Side-chain choices in a nanobody against a bacterial CopC domain-containing protein

This site on a bacterial CopC domain-containing protein mixes acidic side chains, lysines and greasy methionines across a surface of strands and loops. A binder has to cover the nonpolar parts while accommodating charges of both signs and making up for the water it displaces from polar groups.

The target sequence: MPQMKKLLIAAFTASFAFAGQAFAHAHLKSAVPATGGTVKEVPSELDLTFTEGLNLKFSGVTVTGPDKTVVKTGEAMLMKGNTTLMIPVTDKLAAGKYTVEWHVLSTDGHKTNGTYSFTVAP

The starting nanobody: EVQLVESGGGLVQPGGSLTLSCAASGSTSGIYISAWYRQAPGKKRELVAGIDDDGNTGYADSVKGRFTISRDNAKNSVYLQMNSLRAEDTAVYYCAVRLPGNSLEYHWGQGTLVTVSS

Computed backbone of the complex, before any changes:
Amino acid sequence: MPQMKKLLIAAFTASFAFAGQAFAHAHLKSAVPATGGTVKEVPSELDLTFTEGLNLKFSGVTVTGPDKTVVKTGEAMLMKGNTTLMIPVTDKLAAGKYTVEWHVLSTDGHKTNGTYSFTVAP
Amino acid sequence: EVQLVESGGGLVQPGGSLTLSCAASGSTSGIYISAWYRQAPGKKRELVAGIDDDGNTGYADSVKGRFTISRDNAKNSVYLQMNSLRAEDTAVYYCAVRLPGNSLEYHWGQGTLVTVSS
């Protein structure tokens, strides 16, 4: 009869290989005006949509105009299940290229940042 | 083309309440995002409250706990309940909406005046 009593000692090491990919950081998914886009209508707000929910207190933008001045923005809000950062633009935007620097804290606790541009060409 | 009509403004004492209404009419397939803005004399227009097509809301800190935005999609209408009004709430209130699609354009109403004074 078989004598294969060699139990594989299961390496019981509870490798909690939580290979959970729950570490996705918030990335910019889309914007209005679009990243790299040109718009004819002068925007009264910017919408930045992220892949994760955000914590508003630690999320924001700095907008720089074609003359390198900082564009004045109003108090931000979160929309769309906290994934869209809505930034009112309180200055009139002249024609030219605008640079948006963003920083966000996702609800899973990870900070990310990035930069994009758009152009106003009425 | 869509047109917006605000109503419900008026004179009210401090601590009082008003309900602003914004009705969208004309050719529209609904409302994507709605907002209330206000502009006091000599000041820049500021965002007061917003609501999206899923019913998520946002408020300026100066009005949190006192103002409530809501919408009635069947009537293409947006409302702003304003409670515990203060003198600094005196402004022309504007309804702004974005329609479904990729347009950046807000459609704006003509404004309704709210005066908070004793």

All structures and outcomes here are computed rather than measured, and reflect how a prediction rates each variant's interface. Each candidate is made from, and compared with, the best design so far, called the incumbent. Numbering runs sequentially along each chain and follows no antibody scheme.

The binder's Gly58, in CDR2, grazes the target's Met77 and Met79. How does valine in place of Gly58 fare?

Result: The candidate ranks worse, and the starting design stays. No reliable binding arrangement emerges, so the idea that valine crowds the methionines remains an inference.

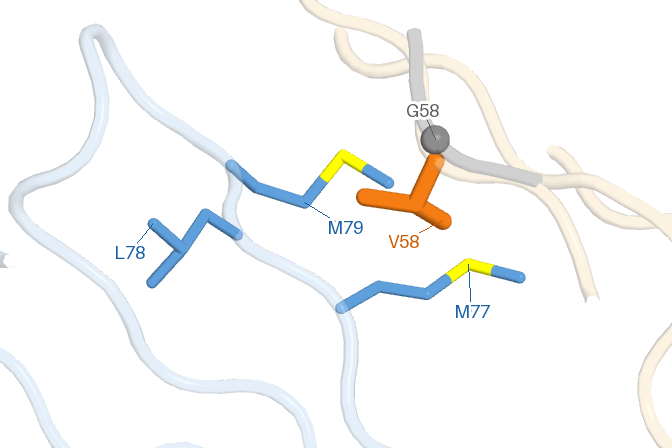
Valine (orange) in place of Gly58 (gray) near target Met77, Leu78 and Met79 (blue), with the variant laid onto the earlier pose. Each close-up shows one of several predicted models, with close polar atoms joined by dashes; the text goes by what most predictions agree on, which may be fewer bonds.

In CDR1, Tyr32 rests against the target's Lys80. What follows from lysine in place of Tyr32?

Result: The change is predicted to be damaging. The binder cannot be placed with confidence, but trading an aromatic ring for a positive charge beside a target lysine plausibly introduces repulsion.

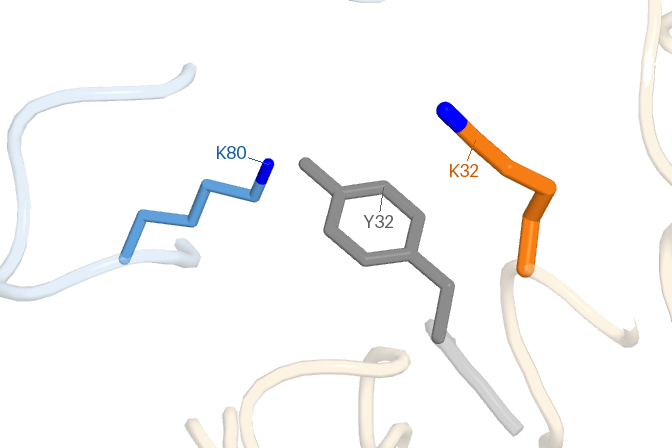
Lysine in place of Tyr32, with target Lys80.

Asp52 in CDR2 lies against the target's Lys80 and hydrogen-bonds to its backbone. What does glutamine in place of Asp52 do?

Result: It comes out behind in the prediction, with no dependable pose. Glutamine is longer and neutral, so it may lose both the hydrogen-bond geometry and the attraction to lysine.

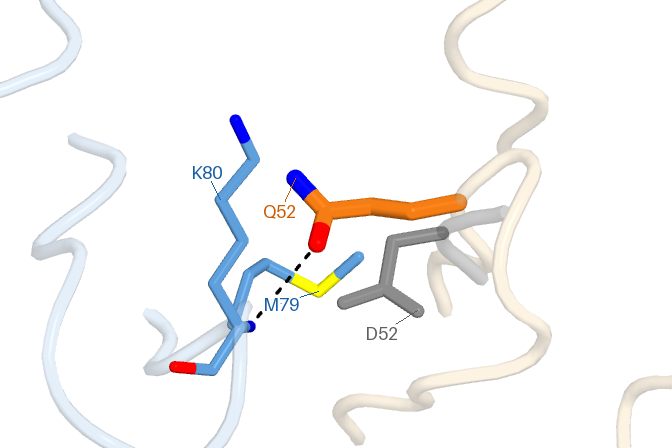
Glutamine in place of Asp52, with target Met79 and Lys80.

Asn56, also in CDR2, only brushes the target's Met79, Lys80 and Gly81. How does aspartate in place of Asn56 compare?

Result: This candidate ranks better and becomes the incumbent. Asp56 hydrogen-bonds to the backbone of target Gly81, and its negative charge probably suits the neighborhood of Lys80.

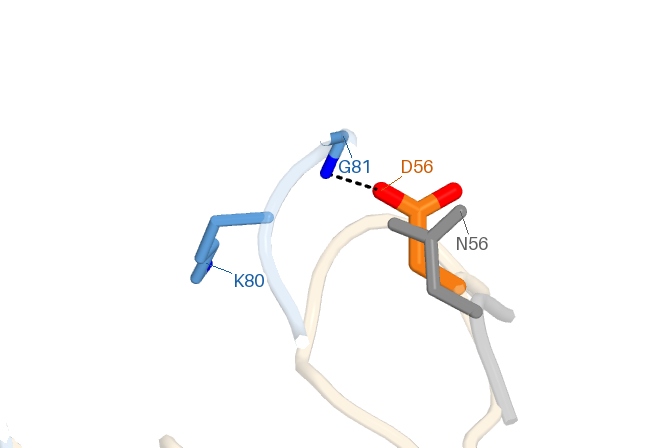
Aspartate in place of Asn56, with target Lys80 and Gly81.

In CDR3, Glu105 presses against the target's Glu41, which carries the same charge. What happens with glycine in place of Glu105?

Result: The change is predicted to be advantageous and is carried forward. Gly105 has no lasting target contact, while the binder's Arg98 gains packing against target Glu45. Relief of repulsion likely outweighs the lost contact.

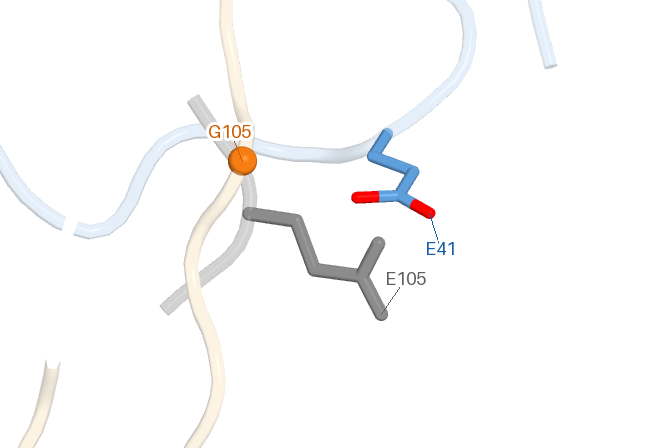
Glycine in place of Glu105, with target Glu41.

The incumbent's Asp56 bonds to the backbone of target Gly81. Where does serine in place of Asp56 rank?

Result: It ranks far worse, and aspartate stays. Serine hydrogen-bonds to the backbone of both Lys80 and Gly81 on the target. Elsewhere, target Met86 trades contact with binder Ile33 for Leu47, and the binder's Gly105 backbone bonds to target Glu41. The extra bonds apparently cannot make up for the missing charge.

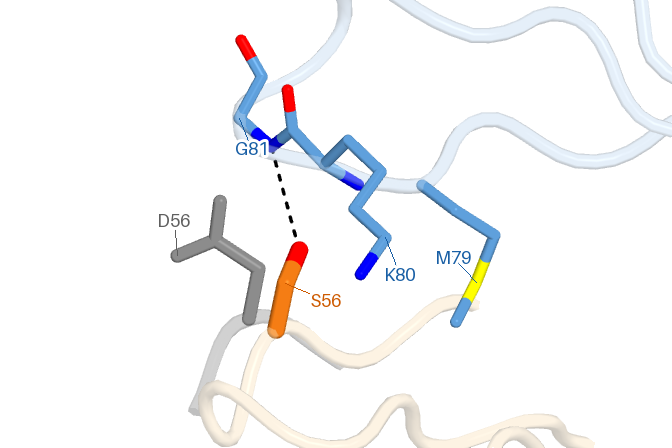
Serine in place of Asp56, with target Met79, Lys80 and Gly81.

Leu104 in CDR3 sits against the target's Pro33, Val39 and Pro43. How does phenylalanine in place of Leu104 do?

Result: The candidate comes out behind in the prediction. The ring meets target Val32 and Val39 but loses the packing against both prolines, suggesting that a larger, stiffer side chain fits this patch less well.

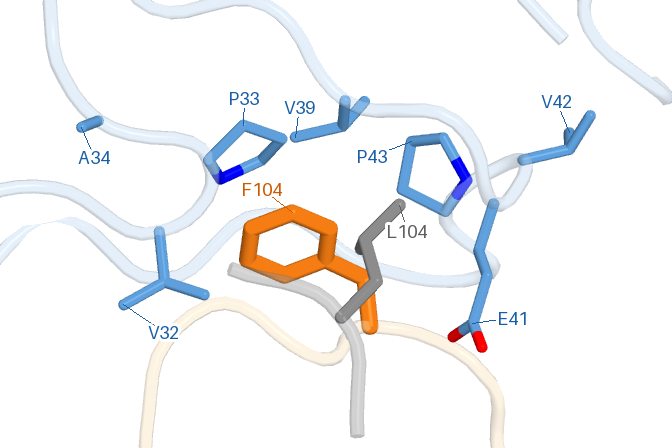
Phenylalanine in place of Leu104, with target residues including Val32, Pro33, Val39 and Pro43.

The binder's Ile33 in CDR1 contacts target Met86, its Asp53 in CDR2 forms a salt bridge with target Lys80, and its Gly58 skims target Met77, Leu78 and Met79. What comes of combining tryptophan in place of Ile33, glutamine in place of Asp53 and tyrosine in place of Gly58?

Result: The combination is predicted to be severely damaging and yields no trustworthy pose. A lost salt bridge and crowding at position 58 are plausible causes, but this candidate cannot separate the three changes.

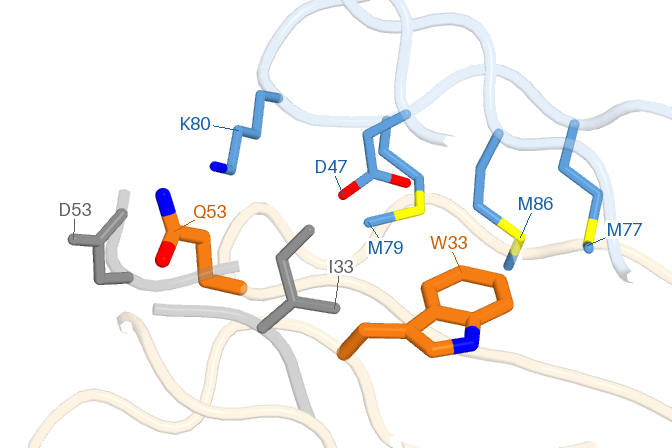
Tryptophan in place of Ile33 and glutamine in place of Asp53, with target Asp47, Met77, Met79, Lys80 and Met86.

The incumbent's Tyr32 lightly touches target Val32, Asp47 and Lys80, and its Tyr59 in CDR2 grazes target Met77. What is the effect of glycine in place of Tyr32 with arginine in place of Tyr59?

Result: The pair ranks far worse. Gly32 holds no stable contact, and Arg59 still only grazes Met77. Among other shifts, binder Asp52 exchanges its hydrogen bond to the target's Lys80 backbone for a salt bridge, binder Glu46 approaches the like charge of target Glu75, and binder Ile33 leaves target Met86. The interface seems to settle differently, and either change could be responsible.

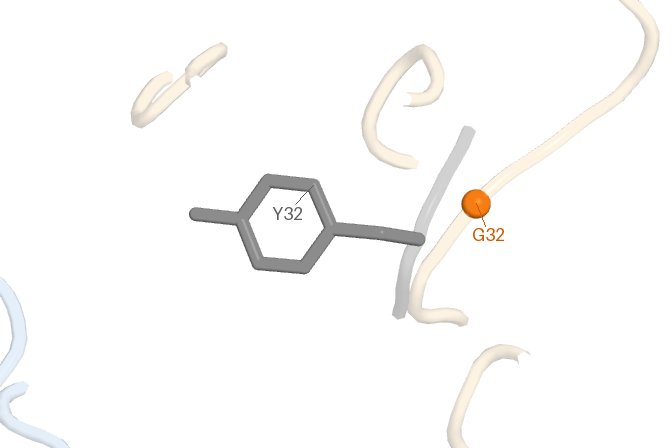
Glycine in place of Tyr32, with the old binder laid onto the new pose and no target residue near enough to draw.

In CDR3, Leu104 covers target Pro33, Val39 and Pro43, while Tyr106 leans on target Glu45. How does glycine in place of Leu104 fare alongside histidine in place of Tyr106?

Result: The candidate comes out ahead in the prediction, and both changes enter the incumbent. Gly104 makes a backbone-to-backbone hydrogen bond with target Ser44. His106 keeps the packing against Glu45 and hydrogen-bonds to both Ser44 and Glu45. Together, the smaller residues may let the loop approach this polar stretch more closely.

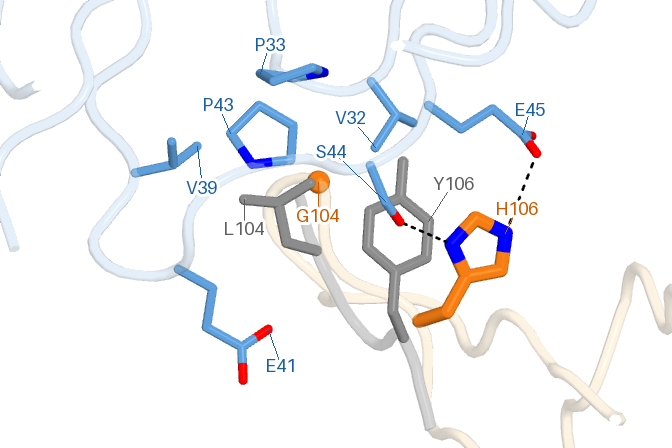
Glycine in place of Leu104 and histidine in place of Tyr106, with target residues including Pro33, Val39, Pro43, Ser44 and Glu45.

In this incumbent, Asp56 still bonds to the target's Gly81 backbone. What does serine in place of Asp56 do here?

Result: The change is predicted to be damaging. Serine rests against target Lys80 without the Gly81 bond, and binder Leu47 gains contact with target Met86. Lost charge is again a likely reason.

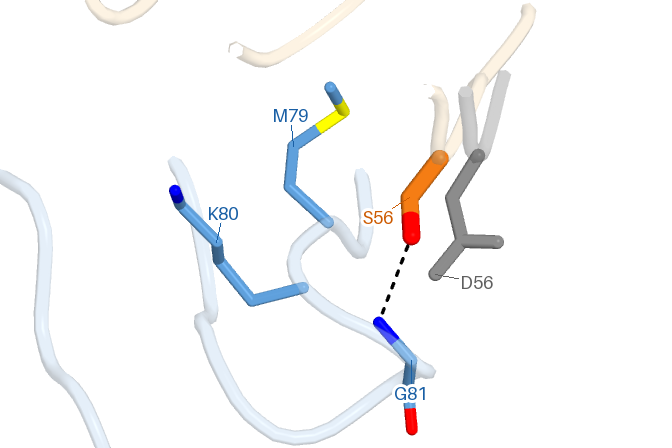
Serine in place of Asp56, beside target Met79, Lys80 and Gly81.

Gly101 in CDR3 has no persistent target contact, whereas Asp56 has its bond to target Gly81. What happens when serine in place of Gly101 accompanies serine in place of Asp56?

Result: This candidate falls far behind in the prediction. Ser56 only skims target Met79, Lys80 and Gly81, and Ser101 finds no steady partner. The larger drop suggests an added cost at position 101, perhaps in loop shape, though the contacts do not explain it.

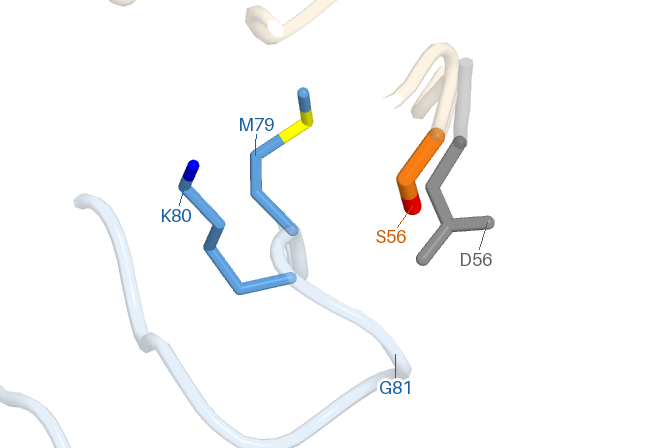
Serine in place of Asp56, near target Met79, Lys80 and Gly81.

The binder's Ile33 touches target Met86, its Gly104 bonds to the target's Ser44 backbone, and its His106 bonds to Ser44 and Glu45. How do tryptophan in place of Ile33, leucine in place of Gly104 and tyrosine in place of His106 rank together?

Result: They rank worse. Trp33 lies against target Met79 and Met86 and bonds to Glu45, which loses its bond to binder Tyr37. Leu104 contacts target Val39, Glu41 and Pro43, and Tyr106 bonds to Glu45. Both hydrogen bonds to target Ser44 disappear, which may contribute to the decline.

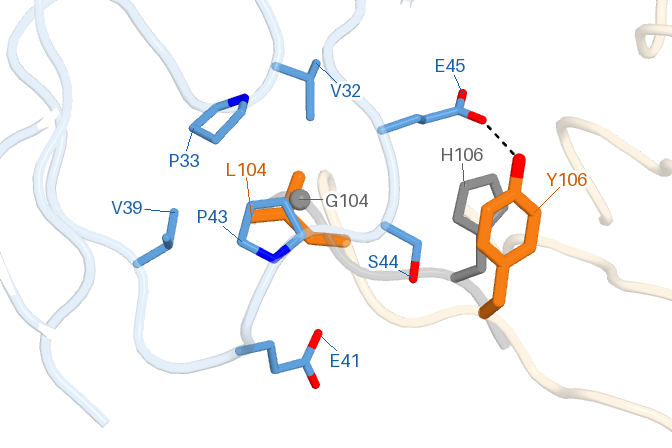
Leucine in place of Gly104 and tyrosine in place of His106, with target residues including Val39, Glu41, Pro43, Ser44 and Glu45.

With the incumbent's Ile33 still against target Met86, what does tryptophan in place of Ile33 do alone?

Result: It is predicted to be tolerated, ranking about level, so the incumbent keeps isoleucine. Trp33 contacts target Glu45, Asp47 and Met86 and hydrogen-bonds to Glu45, while binder Tyr37 loses its own bond to that residue. Gains and losses may cancel, which points to positions 104 and 106 as the previous candidate's likely trouble.

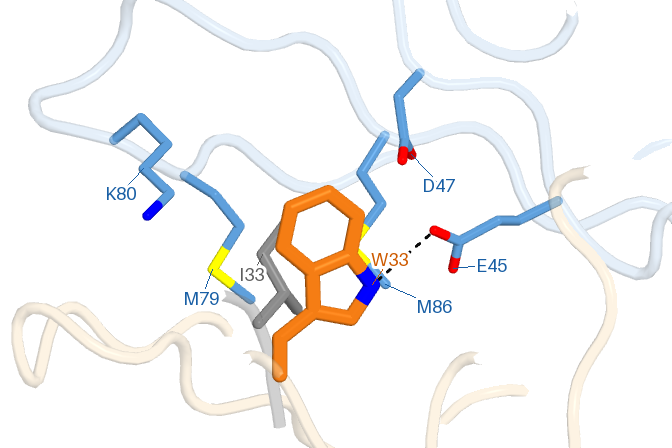
Tryptophan in place of Ile33, with target Glu45, Asp47, Met79, Lys80 and Met86.

Three binder residues make only glancing contact: Gly50 in CDR2 with target Met77 and Met79, Tyr59 with target Glu75 and Met77, and Gly105 with target Glu41, Val42 and Pro43. What follows from alanine in place of Gly50, glutamine in place of Tyr59 and alanine in place of Gly105?

Result: The set is predicted to be advantageous and is kept. Ala50 nestles against target Met79 and Met86, while Gln59 and Ala105 remain in light contact. Binder Leu47 also reaches Met86, and Gly104 adds a backbone bond with target Glu45, although binder Tyr37 loses its bond there and binder Lys44 nears target Lys72. Snugger packing around the methionines may explain the gain, but no single change can be credited.

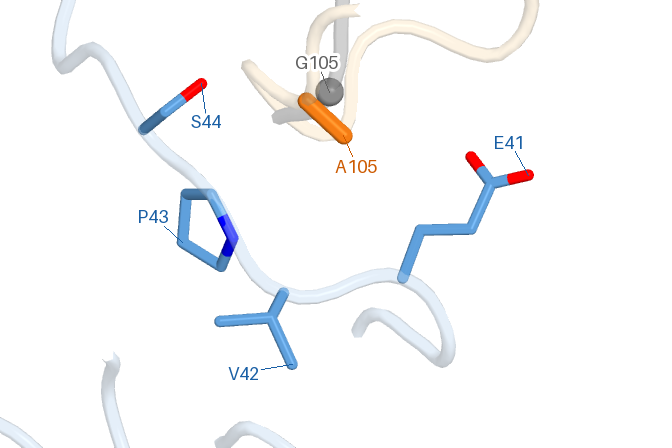
Alanine in place of Gly105, with target Glu41, Val42, Pro43 and Ser44.

In CDR3, Arg98 forms salt bridges with target Glu45 and Asp47, while Ser103 touches target Val39 and hydrogen-bonds to Glu41. How does glutamate in place of Arg98 fare with tyrosine in place of Ser103?

Result: The candidate ranks far worse, and the incumbent stands. Glu98 puts a negative charge beside both target acids, and Tyr103 keeps the Val39 contact without the Glu41 bond. Charge reversal is a plausible cause, though it is not tested alone.

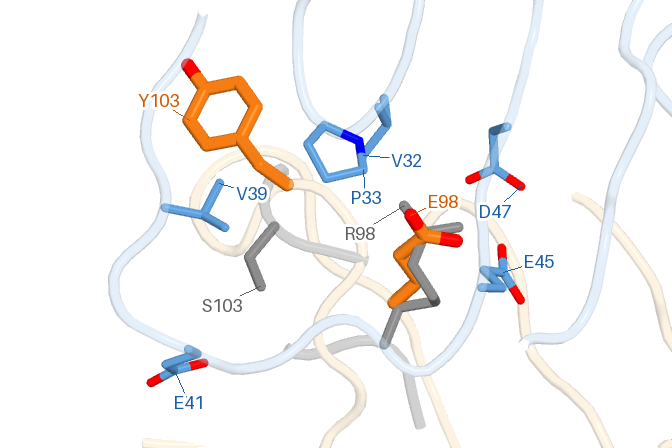
Glutamate in place of Arg98 and tyrosine in place of Ser103, with target residues including Val39, Glu41, Glu45 and Asp47.

The best design overall carries Ala50, Asp56, Gln59, Gly104, Ala105 and His106. It ranks far better than the start, and its interface is predicted with confidence.

Its sequence: EVQLVESGGGLVQPGGSLTLSCAASGSTSGIYISAWYRQAPGKKRELVAAIDDDGDTGQADSVKGRFTISRDNAKNSVYLQMNSLRAEDTAVYYCAVRLPGNSGAHHWGQGTLVTVSS

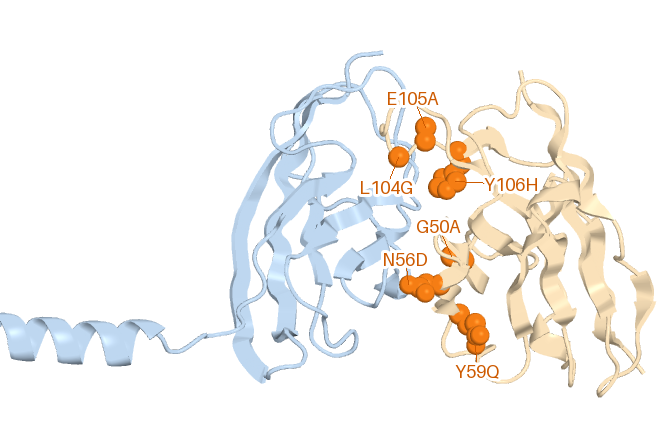
The whole final complex, with the target pale blue, the binder pale orange and side chains that differ from the start as orange spheres.

The predictions favor a binder that matches this target's charges patch by patch. Around the target's Lys80 and Gly81, they favor short acidic side chains in CDR2: Asp53 and Asp54 form salt bridges, while Asp52 and Asp56 bond to the backbone. Opposite the target's Glu45 and Asp47, the favored design presents the positive Arg98. It also pairs Gly104 with His106 to hydrogen-bond to target Ser44 and Glu45, offers Ser103 to target Glu41, and keeps position 105 small and uncharged. Its nonpolar Leu47 and Ala50 cover the target's methionines.

The predictions disfavor lysine at binder position 32, glutamine at 52, serine at 56, added bulk at 58, phenylalanine at 104 and glutamate at 105. An acid at 98 also looks unsuitable, on the evidence of a paired change. Across these candidates, complementary charge and room for backbone hydrogen bonds appear to count for more than simply adding contacts.